# Shaping a nanobody against an archaeal thioredoxin-like protein

The starting design was a 116-residue nanobody (VHH) set against a thioredoxin-like fold domain-containing protein from a Heimdallarchaeota archaeon. Every structure and binding outcome here came from computer prediction, not measurement.

Target sequence: MKKPKVEVFSPVGVCGCSFATWIDNVWDILMKYKDYLEIESLTSDSSRAHKLGVGGQTVVINGESIPVFLLEQTLLKLLGKTLPIGDVL

Starting nanobody, numbered sequentially along its chain: EVQLVESGGGLVQAGGSLGLSCSASGLIFGDNVDGWYRQAPGKQREFVARIKFSGKTEYADTVKGRFTISRDNAKNTVYLQMNSLKPEDTAVYYCSSGDLNTREYWGQGTLVTVSS

The two are predicted to dock like this:
Amino acid sequence: MKKPKVEVFSPVGVCGCSFATWIDNVWDILMKYKDYLEIESLTSDSSRAHKLGVGGQTVVINGESIPVFLLEQTLLKLLGKTLPIGDVL
Amino acid sequence: EVQLVESGGGLVQAGGSLGLSCSASGLIFGDNVDGWYRQAPGKQREFVARIKFSGKTEYADTVKGRFTISRDNAKNTVYLQMNSLKPEDTAVYYCSSGDLNTREYWGQGTLVTVSS
Repeated sequence: MKKPKVEVFSPVGVCGCSFATWIDNVWDILMKYKDYLEIESLTSDSSRAHKLGVGGQTVVINGESIPVFLLEQTLLKLLGKTLPIGDVL
Repeated sequence: EVQLVESGGGLVQAGGSLGLSCSASGLIFGDNVDGWYRQAPGKQREFVARIKFSGKTEYADTVKGRFTISRDNAKNTVYLQMNSLKPEDTAVYYCSSGDLNTREYWGQGTLVTVSS
């Protein structure tokens, strides 16, 4: 089964204060599941961001923007309902 | 090539203090989540301290109030100040850094021995 791809979009030329706090939270969640995910960091000026119609401070999974408060719940669903601590690997 | 190199380990008496340093090449600490882990003989590696993208710090409960992590961006160096050391703090201490793609980089470790 292919690992879900998680794309994290960072702002360009923006004050880092709100982004730094946001990315702290995103990173904390992604690290819990990193062995089961493909994670890519991109900028808001990338061709990928343009194609998706997204800006900075955005997490995209399967073409859909996911707010940080739903991020972990979304990952759990994609990884097959059972997180693998003791189960999958 | 990324390299993290720890220094400052050694033998210290219980109740004493020791400062560890970690220098990096091939990455920039302030752009990552940087931290310290430790591994005592026969145990799993455990989290000690980290300093995150925002500069926020987190500590393991076992070291809170005794250890302080800091980062000097000008020297591209991360520090761990260890005070009120106990024999149970004896371990190999590893510097770590995690980037925005959640890739982790590790140093080779420095031994800290706390004698009673």

The binder sat across a helical face of the target and a neighboring strand. Its Val33, in the CDR1 loop, rested against target Trp27. In CDR2, Lys52 formed a salt bridge with target Asp28, Phe53 lay against target Ile23, Asp24 and Trp27, and Ser54 hydrogen-bonded to target Asp24. Binder Glu58 sat near the like charge of target Asp28. CDR3 reached target Ile39 and Ser41 on the strand, and its Glu104 paired with target Lys34.

Each candidate was compared with the baseline, the best design up to that point. Edits always refer to the binder.

## Candidate 1

The edits were F29L, V33L and N101T. Phe29, in CDR1, had no steady target contact, Val33 touched target Trp27, and Asn101, in CDR3, hydrogen-bonded to the backbone of target Ser41. Given these edits, the nanobody was predicted to bind far worse. No reliable pose emerged, so contacts could not explain the loss.

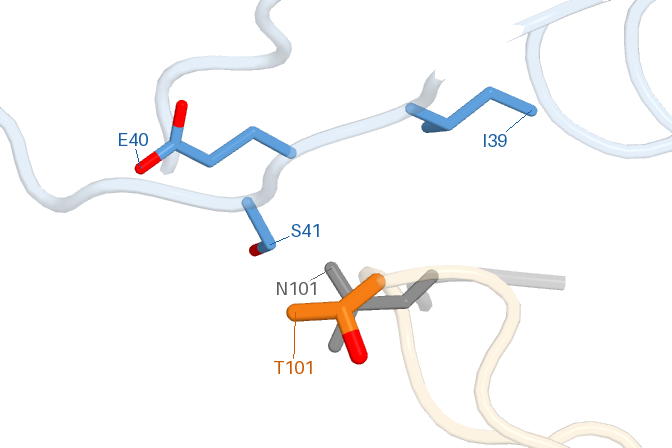
N101T near target Ile39, Glu40 and Ser41, with the old side chain gray, the new one orange and target residues blue. Throughout, dashed lines are the polar contacts of just the one model drawn; the text follows the consensus of the predictions, so the two can differ.

## Candidate 2

V33L and N101T were combined with T102F. The first two positions met target Trp27 and Ser41, while Thr102, in CDR3, touched target Met31, Lys34 and Ile39. The modeled complex suggested tighter binding, and this became the baseline.

Leu33 stayed against target Trp27, and Thr101 rested on target Ser41. Phe102 reached target Val8, Trp27, Leu30, Met31 and Ile39. Binder Leu100 gained contact with target Phe19 and a backbone hydrogen bond to target Ser41. The ring plausibly filled a hydrophobic pocket between helix and strands that threonine was too small to occupy, although its contribution was not isolated.

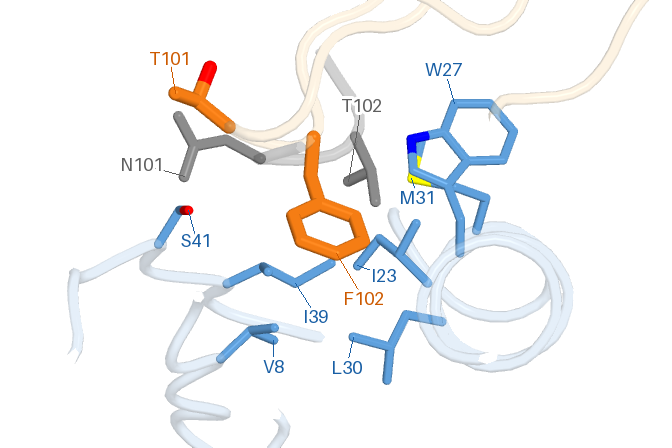
T102F and N101T with target Val8, Ile23, Trp27, Leu30, Met31, Ile39 and Ser41.

## Candidate 3

This candidate carried K52Y, G98R and T101I. Lys52 touched target Asp24 and paired with target Asp28, Gly98 in CDR3 grazed target Trp27, and Thr101 met target Ser41. On this prediction, binding was much weaker, and the binder could not be placed reliably. Tyrosine could not have kept the salt bridge, and arginine may have crowded the space beside target Trp27.

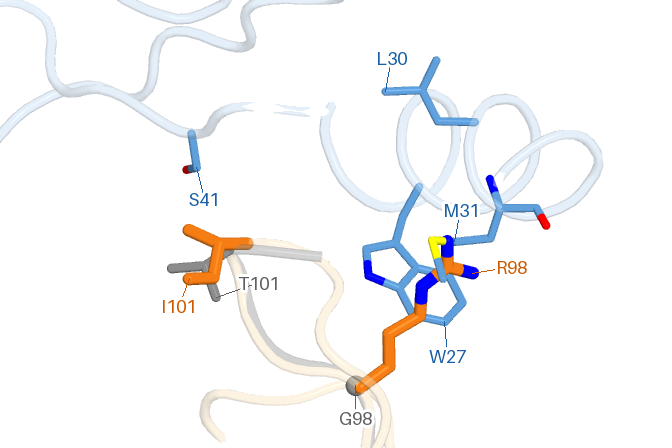
T101I and G98R overlaid on the baseline pose, near target Trp27, Leu30, Met31 and Ser41.

## Candidate 4

The edits were F29L, G30S and G98S. Neither Phe29 nor Gly30, in CDR1, held steady contact with the target, and Gly98 only brushed target Trp27. Predicted affinity went up, and all three edits were carried forward.

Leu29 and Ser30 stayed out of the interface, but Ser98 both touched and hydrogen-bonded to target Trp27. Binder Arg50 also settled against that tryptophan, while Phe53 eased off target Asp24. A small hydroxyl-bearing side chain probably suited this spot, though the CDR1 edits may have helped indirectly. The baseline now held every edit from candidate 1, showing how much an edit's effect could depend on its company.

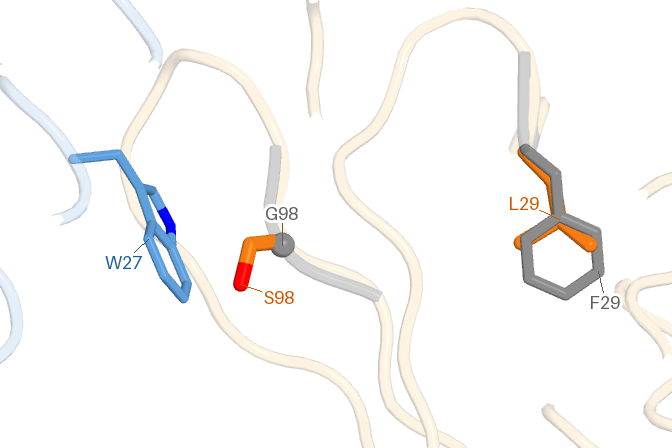
G98S and F29L, shown with target Trp27.

## Candidate 5

Next came L33I, T101N and F102M. Leu33 met target Trp27, Thr101 met target Ser41, and Phe102 filled the pocket, now also touching target Ile23 and Val26. With these edits, the binder was expected to bind far worse.

Ile33 kept its contact, and Asn101 hydrogen-bonded to the backbone of target Ser41. Met102 picked up target Lys34 but missed target Val8, Ile23 and Val26. Binder Leu100 lost target Phe19 and Ser41, and Glu104 lost target Met31. Flexible methionine apparently filled the pocket less completely than the ring.

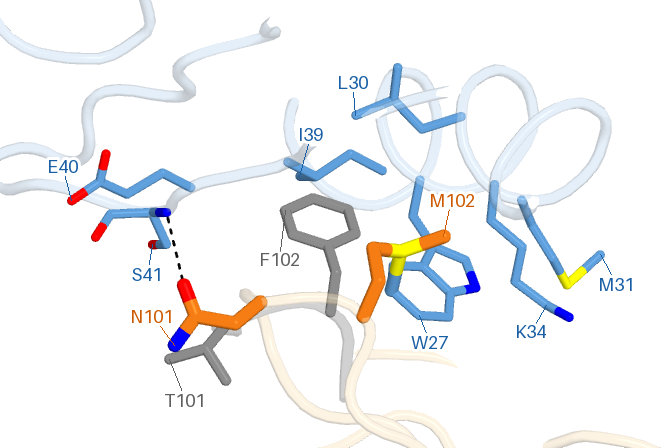
F102M and T101N with target Trp27, Leu30, Met31, Lys34, Ile39, Glu40 and Ser41.

## Candidate 6

L33V shortened the side chain against target Trp27, and F102Y added a hydroxyl to the ring in the pocket. The modeled complex suggested much looser binding.

Val33 still touched target Trp27. Tyr102 hydrogen-bonded to that residue's backbone and reached target Lys34, but lost target Val8, Ile23 and Val26. Binder Phe53 regained target Asp24, while Arg50 lost target Trp27 and Leu100 lost target Phe19 and Ser41. Burying a hydroxyl among hydrocarbons is costly, which may have kept the ring from seating deeply.

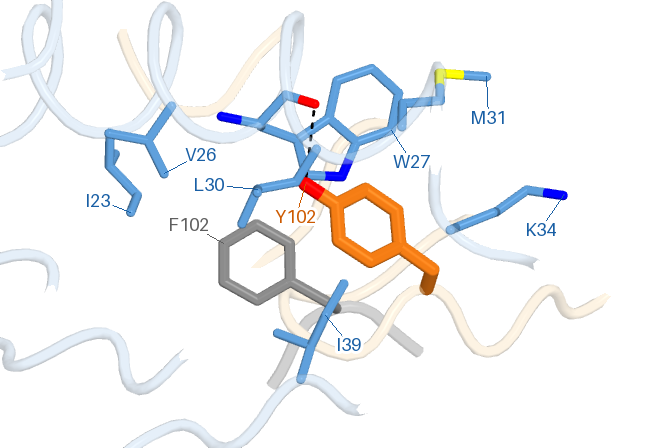
F102Y with target Ile23, Val26, Trp27, Leu30, Met31, Lys34 and Ile39.

## Candidate 7

The edits were F53L, T101L and F102I. Phe53 lay against target Ile23 and Trp27, with a backbone hydrogen bond to target Asp24. Thr101 met target Ser41, and Phe102 occupied the pocket. On this prediction, binding was far weaker, with no dependable pose. All the replacements were hydrophobic, hinting that ring size and shape mattered as well as greasiness.

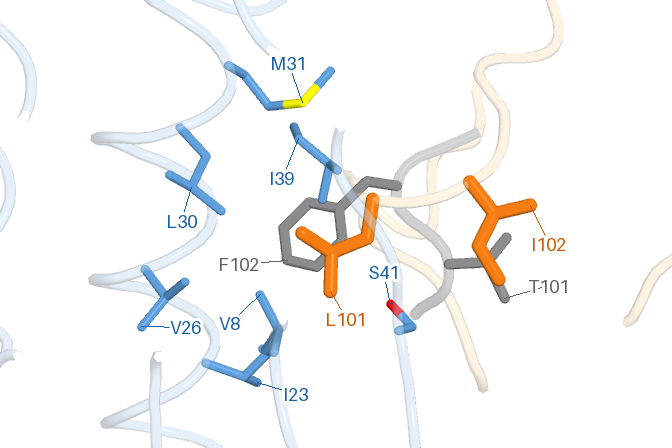
F102I and T101L overlaid on the baseline pose, near target Val8, Ile23, Val26, Leu30, Met31, Ile39 and Ser41.

## Candidate 8

This candidate combined R50A, F53Y and F102G. Arg50, in CDR2, and Phe53 both touched target Trp27, as did Phe102 from within the pocket. Predicted affinity fell sharply, and the model found no convincing arrangement. Glycine would have left the pocket empty and alanine would have offered target Trp27 less surface, either of which might have contributed.

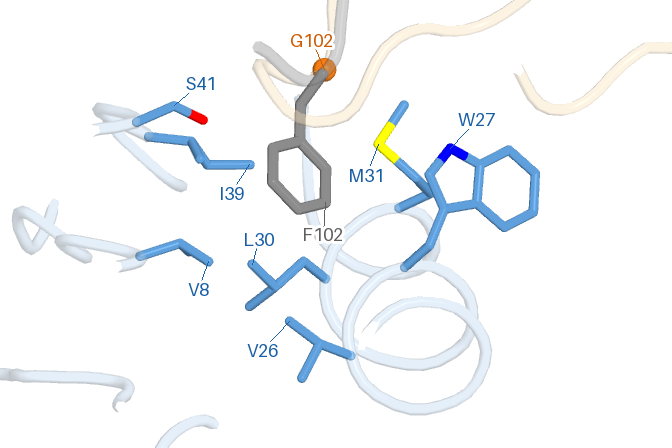
F102G overlaid on the baseline pose, near target Val8, Val26, Trp27, Leu30, Met31, Ile39 and Ser41.

## Candidate 9

F53Y and F102Y added hydroxyls to the rings at target Ile23 and Trp27 and in the pocket, while T101I removed the hydroxyl beside target Ser41. The resulting binder was predicted to bind far worse, and its placement was uncertain. This agreed with candidate 6 in suggesting that the pocket disfavored tyrosine, though the other edits could have shared the blame.

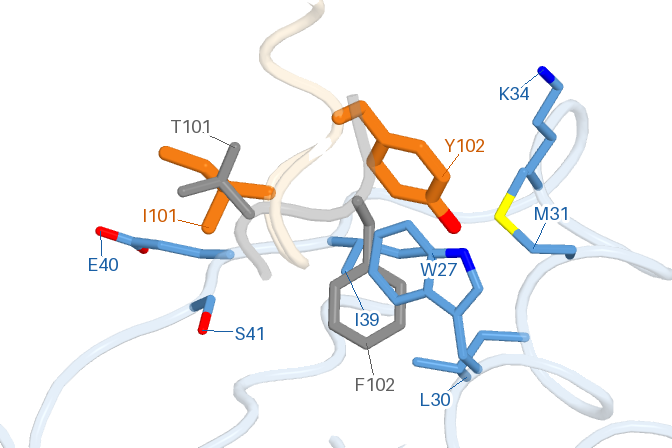
F102Y and T101I with target Trp27, Leu30, Met31, Lys34, Ile39, Glu40 and Ser41.

## Candidate 10

The edits were T101V and E104Y. Thr101 rested on target Ser41, and Glu104 touched target Met31 and formed a salt bridge with target Lys34. The modeled complex suggested greatly loosened binding.

Val101 met target Ile39, Glu40 and Ser41, and Phe102 gained target Lys34, but Tyr104 merely skimmed target Trp27. Binder Ser98 no longer nestled against that tryptophan, and Leu100 lost target Phe19 and Ser41. Removing the charge pair may have let CDR3 shift, which the added contacts did not offset.

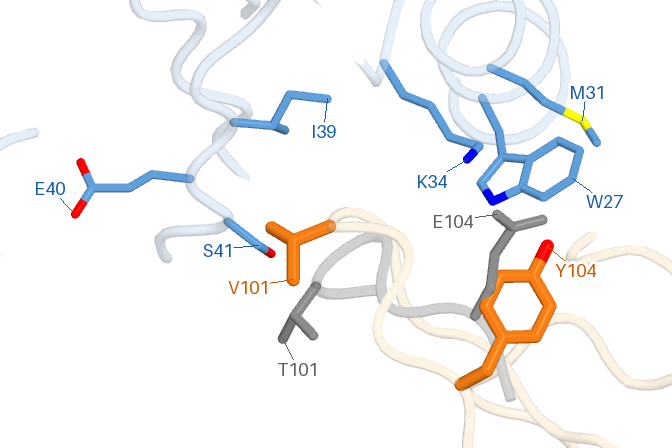
T101V and E104Y with target Trp27, Met31, Lys34, Ile39, Glu40 and Ser41.

## Candidate 11

S98Y, F102N and E104D all fell in CDR3. Ser98 hydrogen-bonded to target Trp27, Phe102 filled the pocket, and Glu104 paired with target Lys34. On this prediction, binding was much weaker, and no trustworthy pose resulted. Polar asparagine was probably a poor match for the pocket. Tyrosine may also have been too bulky, and aspartate too short to reach the lysine comfortably.

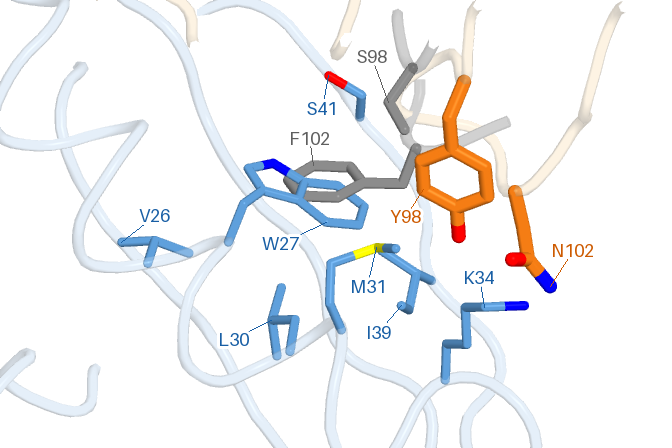
F102N and S98Y with target Val26, Trp27, Leu30, Met31, Lys34, Ile39 and Ser41.

## Candidate 12

R50E and S98E replaced Arg50 and Ser98, both in contact with target Trp27. Computed affinity dropped steeply, and the binder had no well-defined position. The edits removed a positive charge and added negative ones near a helix already carrying target Asp24 and Asp28, so repulsion was a plausible cause.

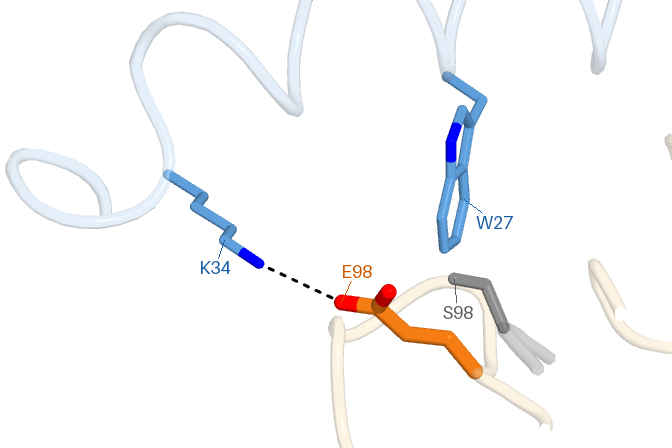
S98E with target Trp27 and Lys34.

## Candidate 13

The edits were K52Y, S54D and L100V. Lys52 paired with target Asp28, and Ser54 touched target Ala20 and hydrogen-bonded to target Asp24. Leu100, in CDR3, met target Phe19, Ile23 and Ser41. So edited, the nanobody was expected to bind far worse, and no pose was credible. Losing the salt bridge while placing an acid beside target Asp24 likely spoiled the charge match.

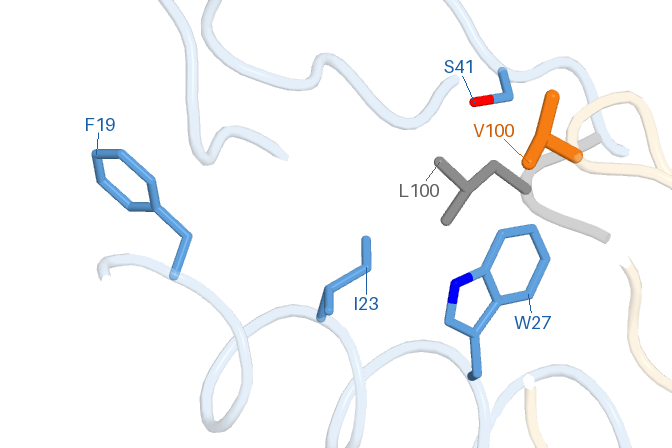
L100V with target Phe19, Ile23, Trp27 and Ser41.

## Candidate 14

R50H and F53L changed CDR2, where Arg50 touched target Trp27 and Phe53 lay against target Ile23 and Trp27. The model suggested much looser binding and gave no reliable complex. Both replacements were smaller and may have covered the tryptophan less well, but their effects could not be separated.

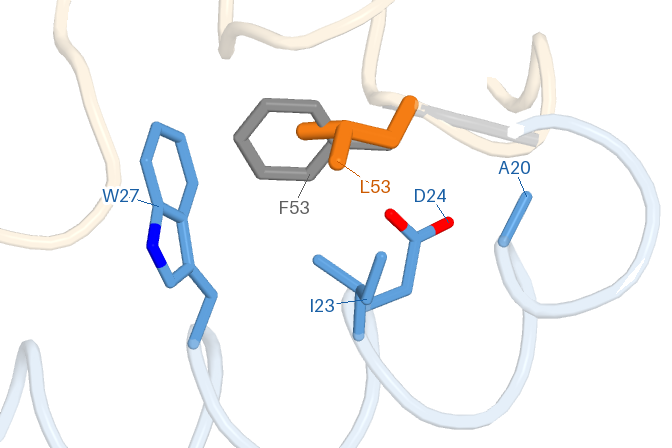
F53L with target Ala20, Ile23, Asp24 and Trp27.

## Candidate 15

This candidate carried I28T and L100T. Ile28, in CDR1, had no steady target contact. Leu100 touched target Phe19 and Ile23 and made a backbone hydrogen bond to target Ser41. On this prediction, binding was stronger, and the candidate became the baseline.

Thr28 remained outside the interface, Thr100 kept only target Ile23, and Phe53 regained target Asp24. In this baseline, a backbone hydrogen bond to target Ser41 came from Thr101. The contacts did not clearly explain the gain, and the smaller, more polar side chains may have acted through loop shape.

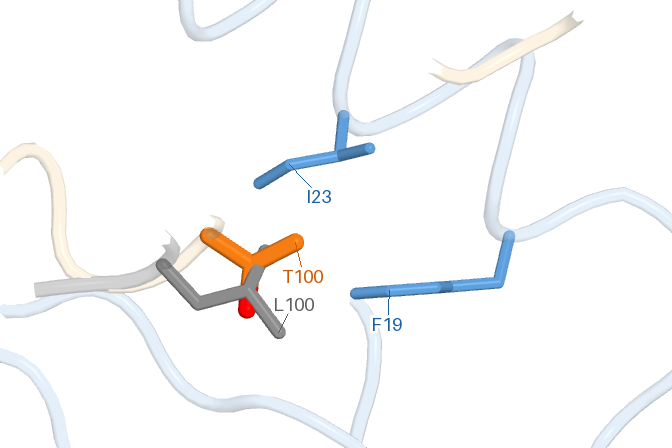
L100T with target Phe19 and Ile23.

## Candidate 16

The edits were F53M, S98A and T100E. Phe53 touched target Ile23, Asp24 and Trp27, Ser98 hydrogen-bonded to target Trp27, and Thr100 met target Ile23. Predicted affinity went far down, leaving the pose unresolved. Likely costs included the missing ring, the missing hydroxyl and a charge placed against hydrophobic target Ile23.

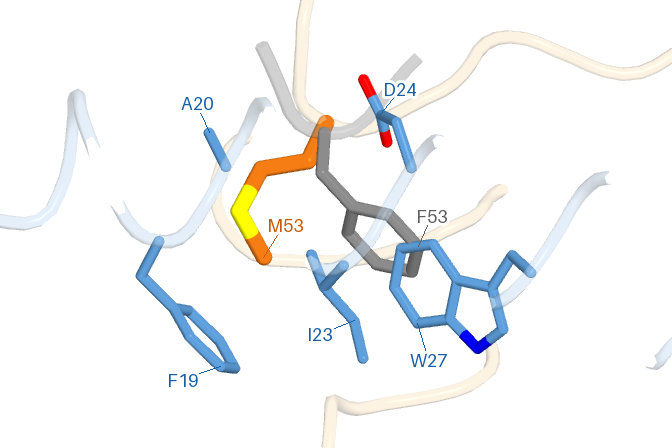
F53M with target Phe19, Ala20, Ile23, Asp24 and Trp27.

## Candidate 17

L33F, F102Q and E104M replaced the leucine against target Trp27, the ring in the pocket and the partner of target Lys34. This binder was predicted to bind far worse and could not be positioned with confidence. Glutamine probably suited the hydrophobic pocket poorly, and methionine could not form a salt bridge. The effect of Phe33 remained unclear.

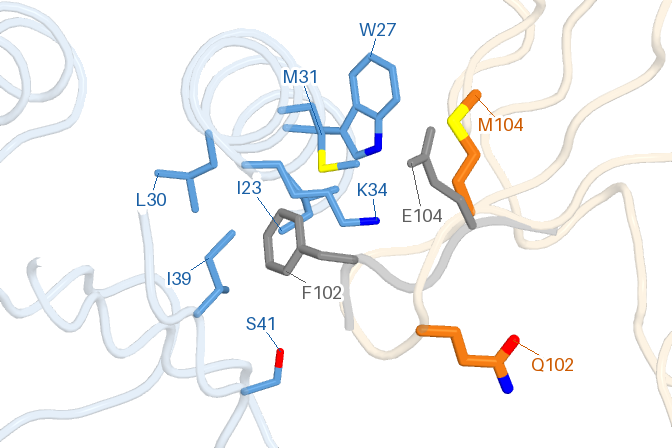
F102Q and E104M overlaid on the baseline pose, near target Ile23, Trp27, Leu30, Met31, Lys34, Ile39 and Ser41.

## Candidate 18

The edits were L33P, F53Y and T101Q. Leu33 met target Trp27, Phe53 met target Ile23, Asp24 and Trp27, and Thr101 held target Ser41. The modeled complex suggested far looser binding.

Pro33 still touched target Trp27. Tyr53 kept target Ile23 and its backbone bond to target Asp24, but left the tryptophan for target Phe19 and Ala20. Gln101 only brushed the strand. Binder Arg50 lost target Trp27, Ser98 lost its hydrogen bond there, and Thr100 lost target Ile23. The cluster around the tryptophan seemed to have come apart, perhaps partly because proline constrained the backbone.

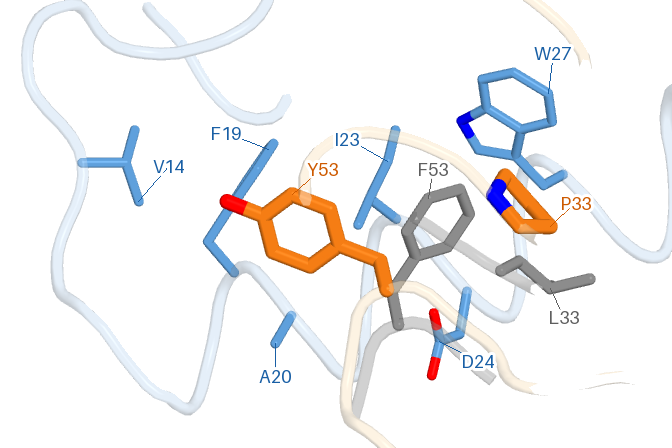
F53Y and L33P with target Val14, Phe19, Ala20, Ile23, Asp24 and Trp27.

## Candidate 19

This candidate combined F53E, S54T and T101L. Phe53 lay against target Ile23, Asp24 and Trp27, Ser54 hydrogen-bonded to target Asp24, and Thr101 held target Ser41. On this prediction, binding was much weaker, with no settled pose. Exchanging the ring for a negative charge beside target Asp24 was a likely contributor.

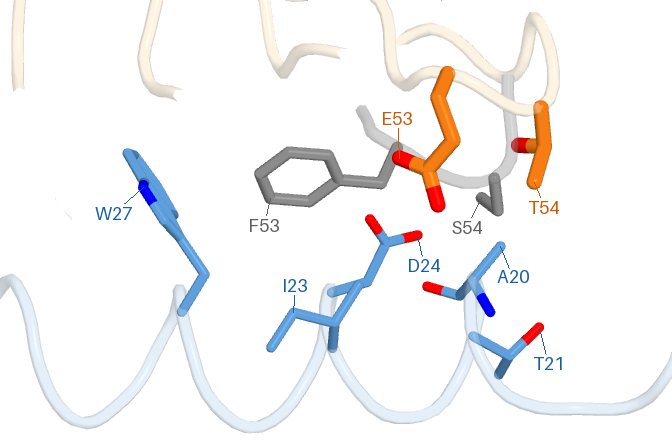
F53E and S54T overlaid on the baseline pose, near target Ala20, Thr21, Ile23, Asp24 and Trp27.

## The final design

Candidate 15 was the best overall. It carried I28T, F29L, G30S, V33L, G98S, L100T, N101T and T102F, had a confidently modeled interface, and was predicted to bind far better than the start.

Final sequence: EVQLVESGGGLVQAGGSLGLSCSASGLTLSDNLDGWYRQAPGKQREFVARIKFSGKTEYADTVKGRFTISRDNAKNTVYLQMNSLKPEDTAVYYCSSSDTTFREYWGQGTLVTVSS

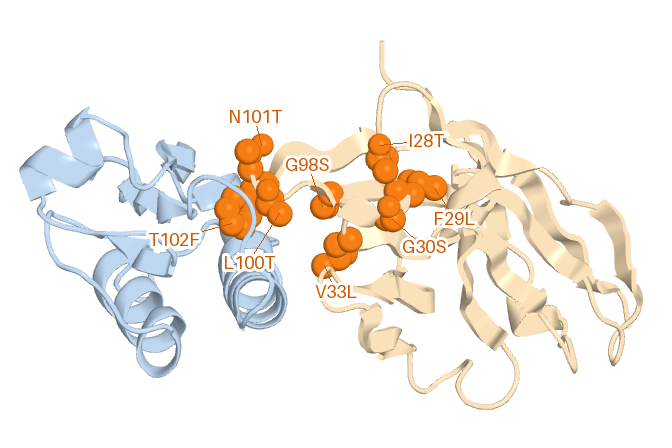
The final complex, with the target pale blue, the binder pale orange and side chains that differ from the start as orange spheres.

## What this target wants

The predictions favored a binder that surrounded target Trp27 and filled the hydrophobic pocket beside it, lined by target Val8, Ile23, Val26, Leu30, Met31 and Ile39. Phenylalanine at binder position 102 suited that pocket best. Around the tryptophan, they favored Leu33, Arg50, the ring of Phe53 and a small hydrogen-bonding Ser98. Compact threonines at 100 and 101 suited target Ile23 and Ser41.

At the edges, they favored complementary polar groups: binder Lys52 for target Asp28, Ser54 for target Asp24, and Glu104 for target Lys34.

Because edits always came in groups, these preferences were inferences. Still, the predictions argued against replacing either interface phenylalanine, even with tyrosine, and against crowding position 98, breaking the salt bridges or adding negative charge near target Asp24 and Asp28.